Target: Phosphotransferase system EIIB component type 2/3 domain-containing protein

Target sequence: MKQYNVLSVCGSGTVTSSMVAEKLREALEEKGYRITTTEARPTEALQLAQGGTFDFITYTSPLPEGDYGVPVVNAIGFLTGFGDEEFLEEIDGVLAELDKQ

Starting minibinder: SIAGIFEEIIRILRAVVNQNADKLGRRMNKKERRKYIRKTLRKFFRKFLKQEKKEQPAARDPAVEKALEEEFEIRLEEIIDDADKLIAKLANQ

Here is the predicted structure of the unmutated complex.
């Protein structure tokens, strides 16, 4: 089973990042994927992305400008219920590209 | 702080409603979209409060929670009213 490392970036503390991470883990496990998530604030995100081994990043707060080195996906709609399908389609595309590697 | 977290949540909710304004205006009349936004944002806020209580149960004050719920309802109507203005502006372009 393929496992992915995800950096979950939220500006409102650990509660919203926990909500996104659990919802994402549940959705991807239904598709046969396993993820591990690391939670971060926007001010930590660039340093963590550059120092860690993440496959992709989800965010609910604007990310600082910079080269993150991996796909970044807006999760505001997924968190709030205004775009689960669109978010998961974008994630499907990210995972398909990662699987070619 | 809980007050800072609340303001960030309101910012997120306003952003997501505004990001979806064009789609909402094309899919729904005013009555339908106002009801949809209320239902969706209230559902999210209840989940948020439940999760916050799980992570910091010892810090939960019923009076603070009631105040947050009351303030949320005020901010929710502001978000909806602002969305209506944005949708009307987009329809005129």

Every structure and outcome described here is a computed prediction, not a measurement.

## Mutant 1: K23Y, Q51M

K23Y with Q51M underperforms the starting design in silico, so the start remains the parent, the design on which swaps are made. Binder Tyr23 cannot keep the lysine's salt bridge to target Glu86, while Met51 trades target Val15 for Ser18. Binder Glu55 also loses its hydrogen bond to target Thr14. Either polar loss could explain the decline.

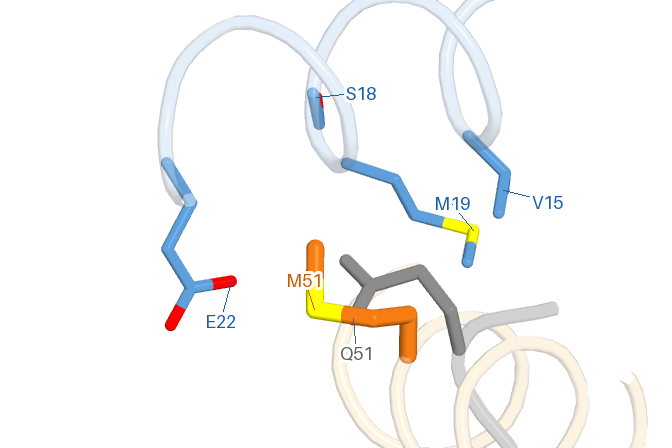
Q51M beside target Val15, Ser18, Met19 and Glu22, with the old side chain gray, the new one orange and target residues blue. Dashes in these pictures mark polar contacts in a single prediction; the text counts only contacts that most of the models share.

## Mutant 2: V17Q

V17Q is predicted to be very damaging. Binder Val17, on helix 1, rests against Phe82 in a target loop, and the mutant cannot be placed reliably. A polar amide is probably a poor partner for that aromatic ring.

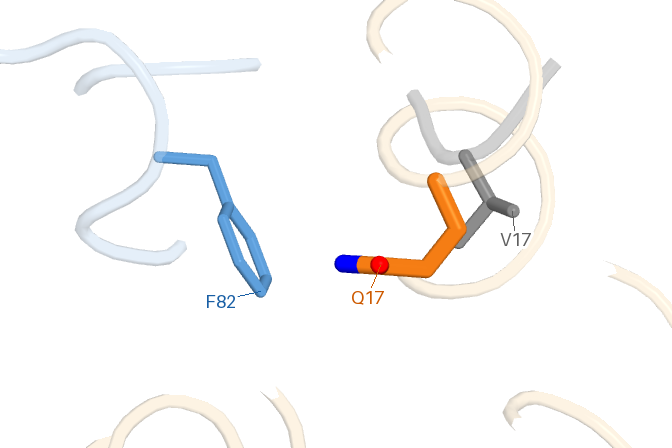
V17Q beside target Phe82.

## Mutant 3: I9Y, E52R

Together, I9Y and E52R are predicted to weaken binding sharply. In the parent, Ile9 only grazes target Ser12 and Thr16, as Glu52 does target Val15. The mutant's binding mode is uncertain, and those marginal contacts do not explain the loss.

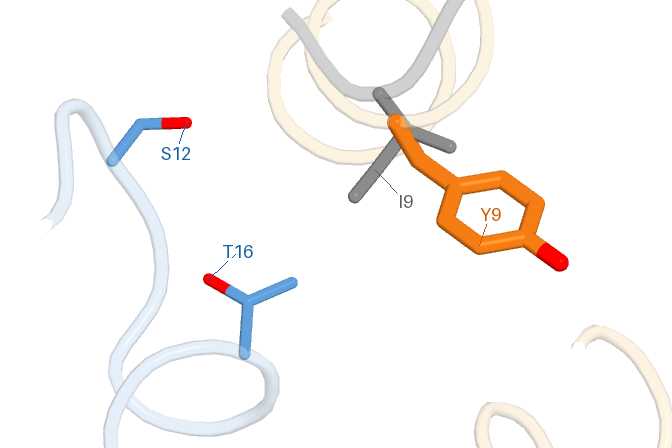
I9Y near target Ser12 and Thr16.

## Mutant 4: E52L

E52L is predicted to be advantageous and is carried forward. This binder position, on helix 2, still only brushes target Val15, but other contacts appear: binder Ile5, Gln51 and Glu55 meet target Val15, Ser18 and Thr14, respectively. Removing a charge beside the hydrophobic valine may let the neighbourhood settle closer.

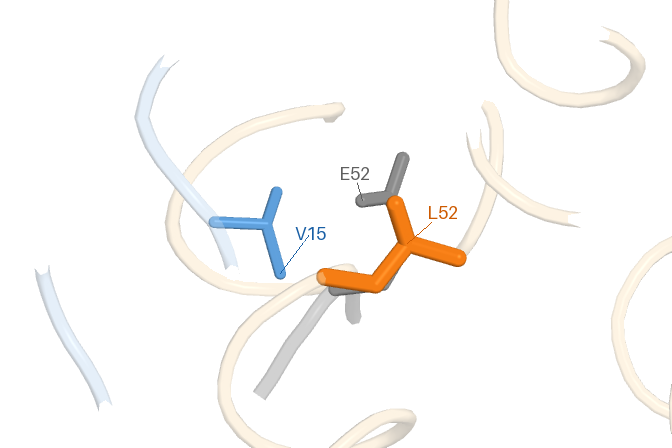
E52L next to target Val15.

## Mutant 5: V16F, K23R

V16F plus K23R falls far below the parent in silico. Binder Val16 sits among target Ile76, Thr80 and Phe82, whereas Lys23 hardly reaches target Glu86 in this parent. No dependable model of the mutant complex emerges. Crowding by the new ring is plausible, though the arginine may contribute.

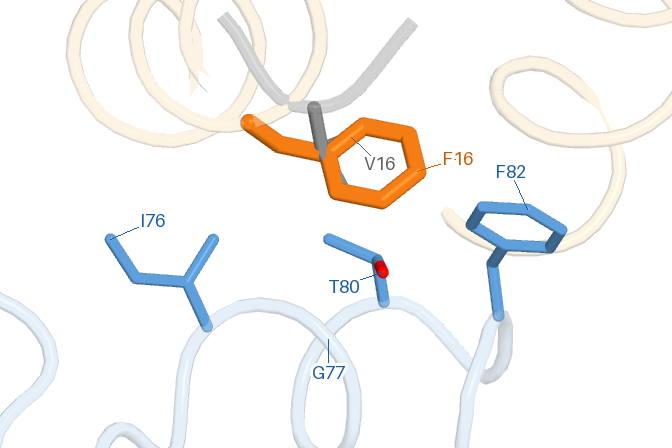
V16F among target Ile76, Gly77, Thr80 and Phe82.

## Mutant 6: V16G, L41S

V16G with L41S is predicted to strengthen binding greatly, and this mutant becomes the parent. Both swaps reduce direct contact: binder Gly16 only skims target Ile76, Thr80 and Phe82, and Ser41 largely lets go of that same ring.

Elsewhere on helix 1, binder Glu8 and Arg11 gain hydrogen bonds to target Thr16 and Ser61, respectively, and Ile12 reaches target Thr16, although Leu13 leaves target Thr80. Less bulk may let the helix seat better, but neither swap can be credited alone.

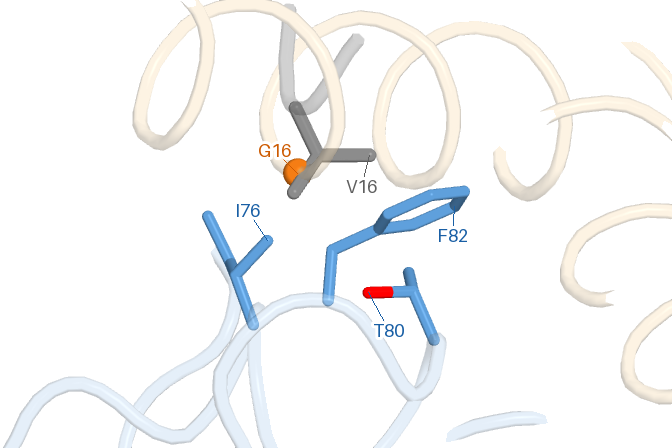
V16G facing target Ile76, Thr80 and Phe82.

## Mutant 7: G16H

G16H is predicted to be severely damaging, so glycine stays. Binder His16 touches target Ile76, Gly77 and Phe82 and hydrogen-bonds to the latter's backbone. However, binder Glu8 loses its hydrogen bonds to target Gly11 and Thr16. As V16F also suggests, a large side chain here probably disturbs the seating of helix 1, outweighing any local gain.

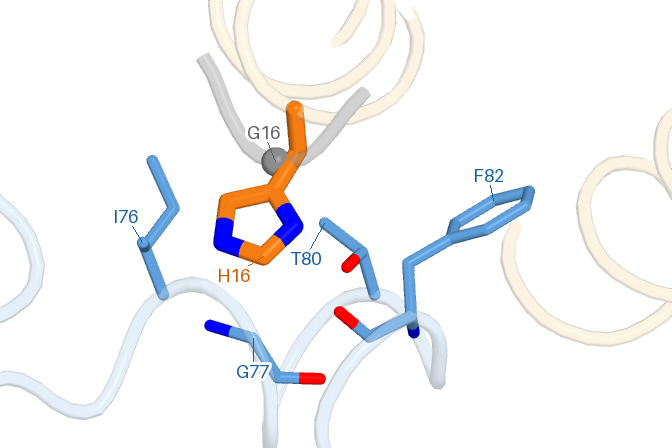
G16H among target Ile76, Gly77, Thr80 and Phe82.

## Mutant 8: I5E, F48N

Combining I5E and F48N outperforms the parent in silico, and both swaps are kept. Where binder Ile5 touches only target Val15, Glu5 also meets target Gly13 and hydrogen-bonds to the target's Thr14 side chain and Thr14 and Val15 backbone. A carboxylate is well suited to such hydroxyl and amide donors.

Binder Asn48 keeps target Val15 but gives up Met19, and binder Glu8 and Arg11 lose hydrogen bonds. This pair alone does not show which swap helps.

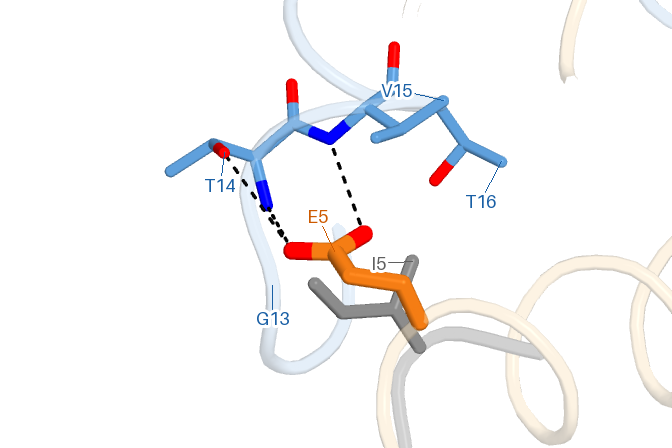
I5E at target Gly13, Thr14, Val15 and Thr16.

## Mutant 9: V17I, Q51F

V17I with Q51F is predicted to weaken binding greatly. Binder Ile17 loses steady contact with target Phe82, and Phe51 exchanges target Met19 for Thr14. The binder shifts, and its Glu5 loses the backbone hydrogen bonds even as its Glu8 finds new partners. Added bulk at either position could drive the movement.

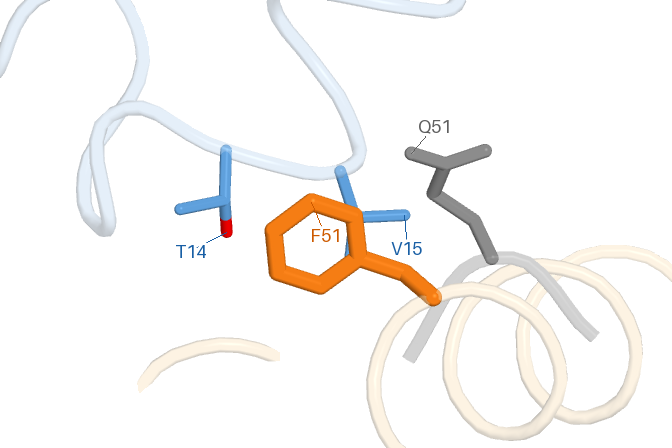
Q51F near target Thr14 and Val15, with the old binder overlaid on the new pose.

## Mutant 10: E8K, A15L

E8K and A15L together underperform by a wide margin in silico. Binder Lys8 contacts target Ser12 and Gly13 instead of Gly11, while Leu15 stays against target Ile76. Binder Arg11 loses its hold on target Thr60 and Ser61. A new positive charge nearby may displace that arginine, but the larger leucine cannot be excluded.

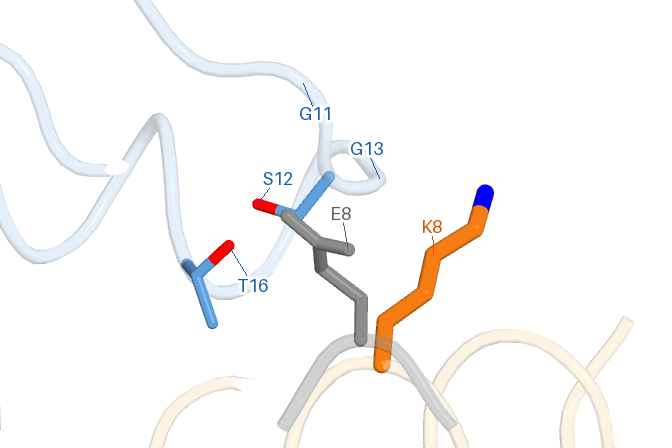
E8K alongside target Gly11, Ser12, Gly13 and Thr16.

## Mutant 11: Q51E

Q51E is predicted to be tolerated but brings no clear gain, so the parent is unchanged. Binder Glu51 retains target Val15 and Met19 and adds Ser18. Glutamate is shaped much like glutamine, which suggests that fit matters more than charge here.

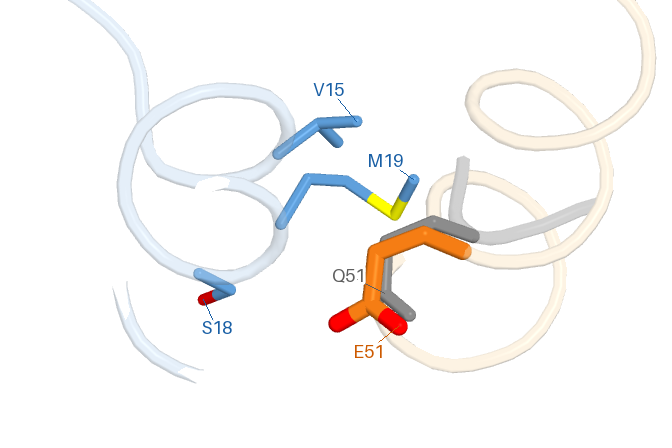
Q51E beside target Val15, Ser18 and Met19.

## Mutant 12: E5T

On its own, E5T is predicted to weaken binding. Binder Thr5 still touches target Val15 but loses Gly13 and the hydrogen bonds to target Thr14 and Val15. This isolates the glutamate's value: threonine, short and neutral, probably cannot reach or satisfy those donors.

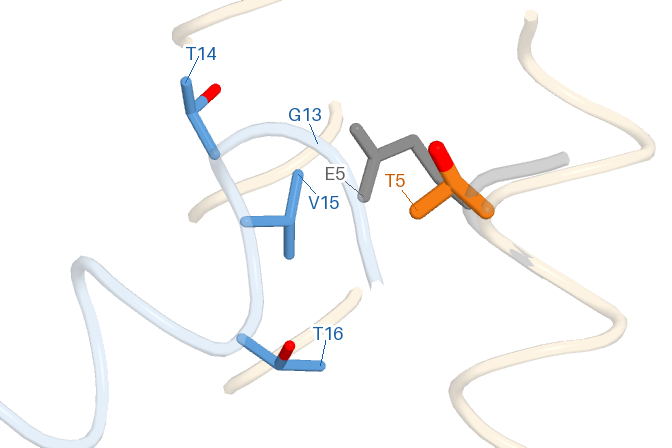
E5T at target Gly13, Thr14, Val15 and Thr16.

## Mutant 13: N20D, L52A

The combination of N20D and L52A is predicted to be damaging. Binder Asp20 stays against target Phe82 but, lacking an amide donor, loses the hydrogen bond to its backbone. Binder Ala52 still reaches target Val15. The cost may come from charge beside the ring, thinner coverage of the valine, or both.

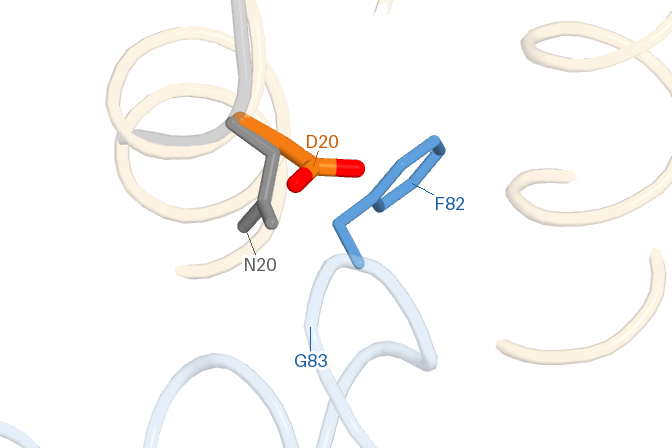
N20D near target Phe82 and Gly83.

## Mutant 14: L13F, F44N

L13F with F44N roughly matches the parent in silico and is not carried forward. Binder Phe13 contacts target Thr80 instead of Phe82. Binder Asn44 gives up target Leu79 but hydrogen-bonds to the backbone of target Thr80. The new interactions may offset the lost packing.

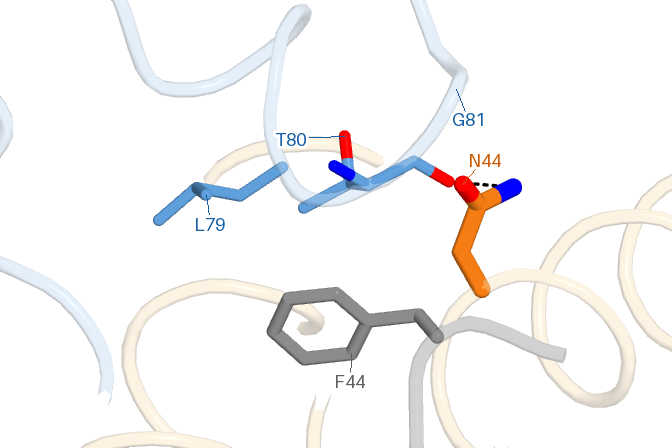
F44N by target Leu79, Thr80 and Gly81.

## Mutant 15: I9V, N20L

I9V plus N20L is predicted to be tolerated, with no advantage, so the parent stands. Binder position 9 remains peripheral. Binder Leu20 lies against target Phe82 without the backbone hydrogen bond, which binder Gln19 now supplies. That handover may explain the even result.

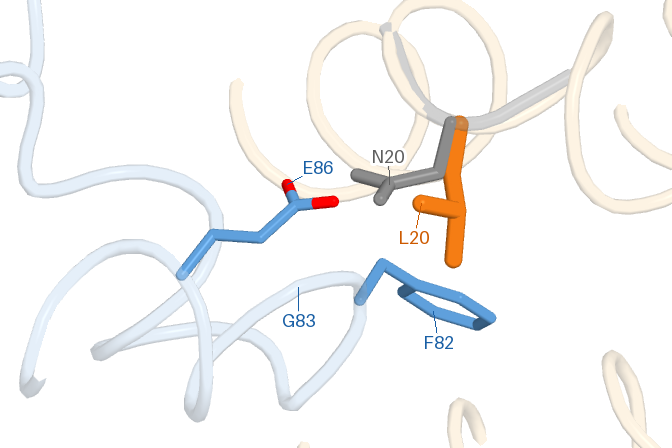
N20L near target Phe82, Gly83 and Glu86.

## Mutant 16: E5M, Y36R

Pairing E5M with Y36R is predicted to weaken binding severely. Binder Met5 keeps only target Val15 and forfeits the glutamate's hydrogen bonds. Binder Arg36 loses the tyrosine's contact with target Phe82 and finds no lasting replacement. Both losses probably count, although Y36R is not tested alone.

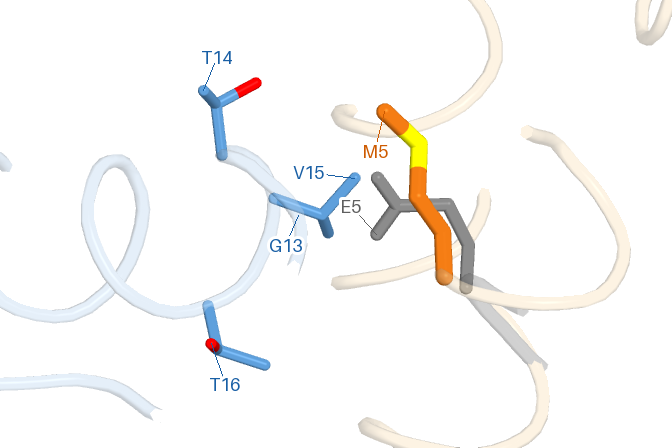
E5M at target Gly13, Thr14, Val15 and Thr16.

## The resulting design

Mutant 8 is the best overall, carrying I5E, V16G, L41S, F48N and E52L. It far outperforms the start in silico, and its interface is modelled with confidence.

Final sequence: SIAGEFEEIIRILRAGVNQNADKLGRRMNKKERRKYIRKTSRKFFRKNLKQLKKEQPAARDPAVEKALEEEFEIRLEEIIDDADKLIAKLANQ

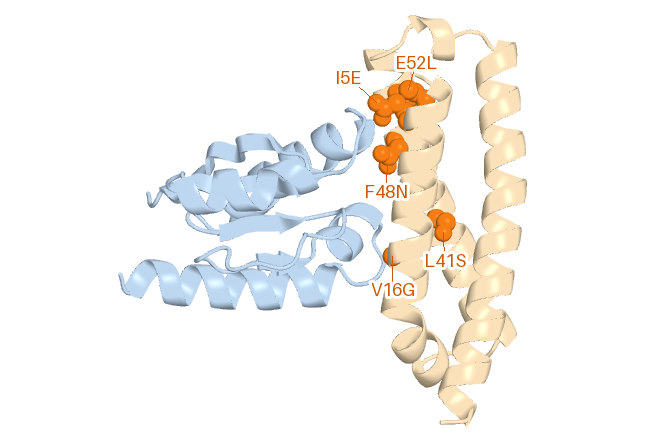
The whole final complex, with the target pale blue, the binder pale orange and side chains that differ from the start as orange spheres.

## What this target wants from a binder

The predictions favor a binder that holds two patches. At the target's Gly11 to Met19 stretch, they favor hydrogen-bond acceptors with enough reach: binder Glu5 for target Thr14 and the adjoining backbone, and Glu55 for target Thr14 and Ser18. Near target Val15, binder position 52 does better with leucine than glutamate, while 51 accepts glutamine or glutamate.

At the second patch, the favored design surrounds target Phe82 with binder Leu13, Val17, Asn20, Tyr36, Ile37 and Thr40, a largely nonpolar pocket with an amide donor for the backbone. Val17 has the most direct support. Alongside, binder Ile12 and Phe44 cover target Leu79, and Lys23 pairs with target Glu86. Binder position 16 is best kept minimal, as glycine, here accompanied by Ser41.

The predictions argue against bulk at binder position 16, glutamine at 17 and giving up the carboxylate at 5. Binder Lys8, Asp20, Tyr23, Arg36 and Phe51 also warrant caution, though each appears only in a double swap. Extra contact at one position is no guarantee of predicted gain, especially when it costs hydrogen bonds elsewhere.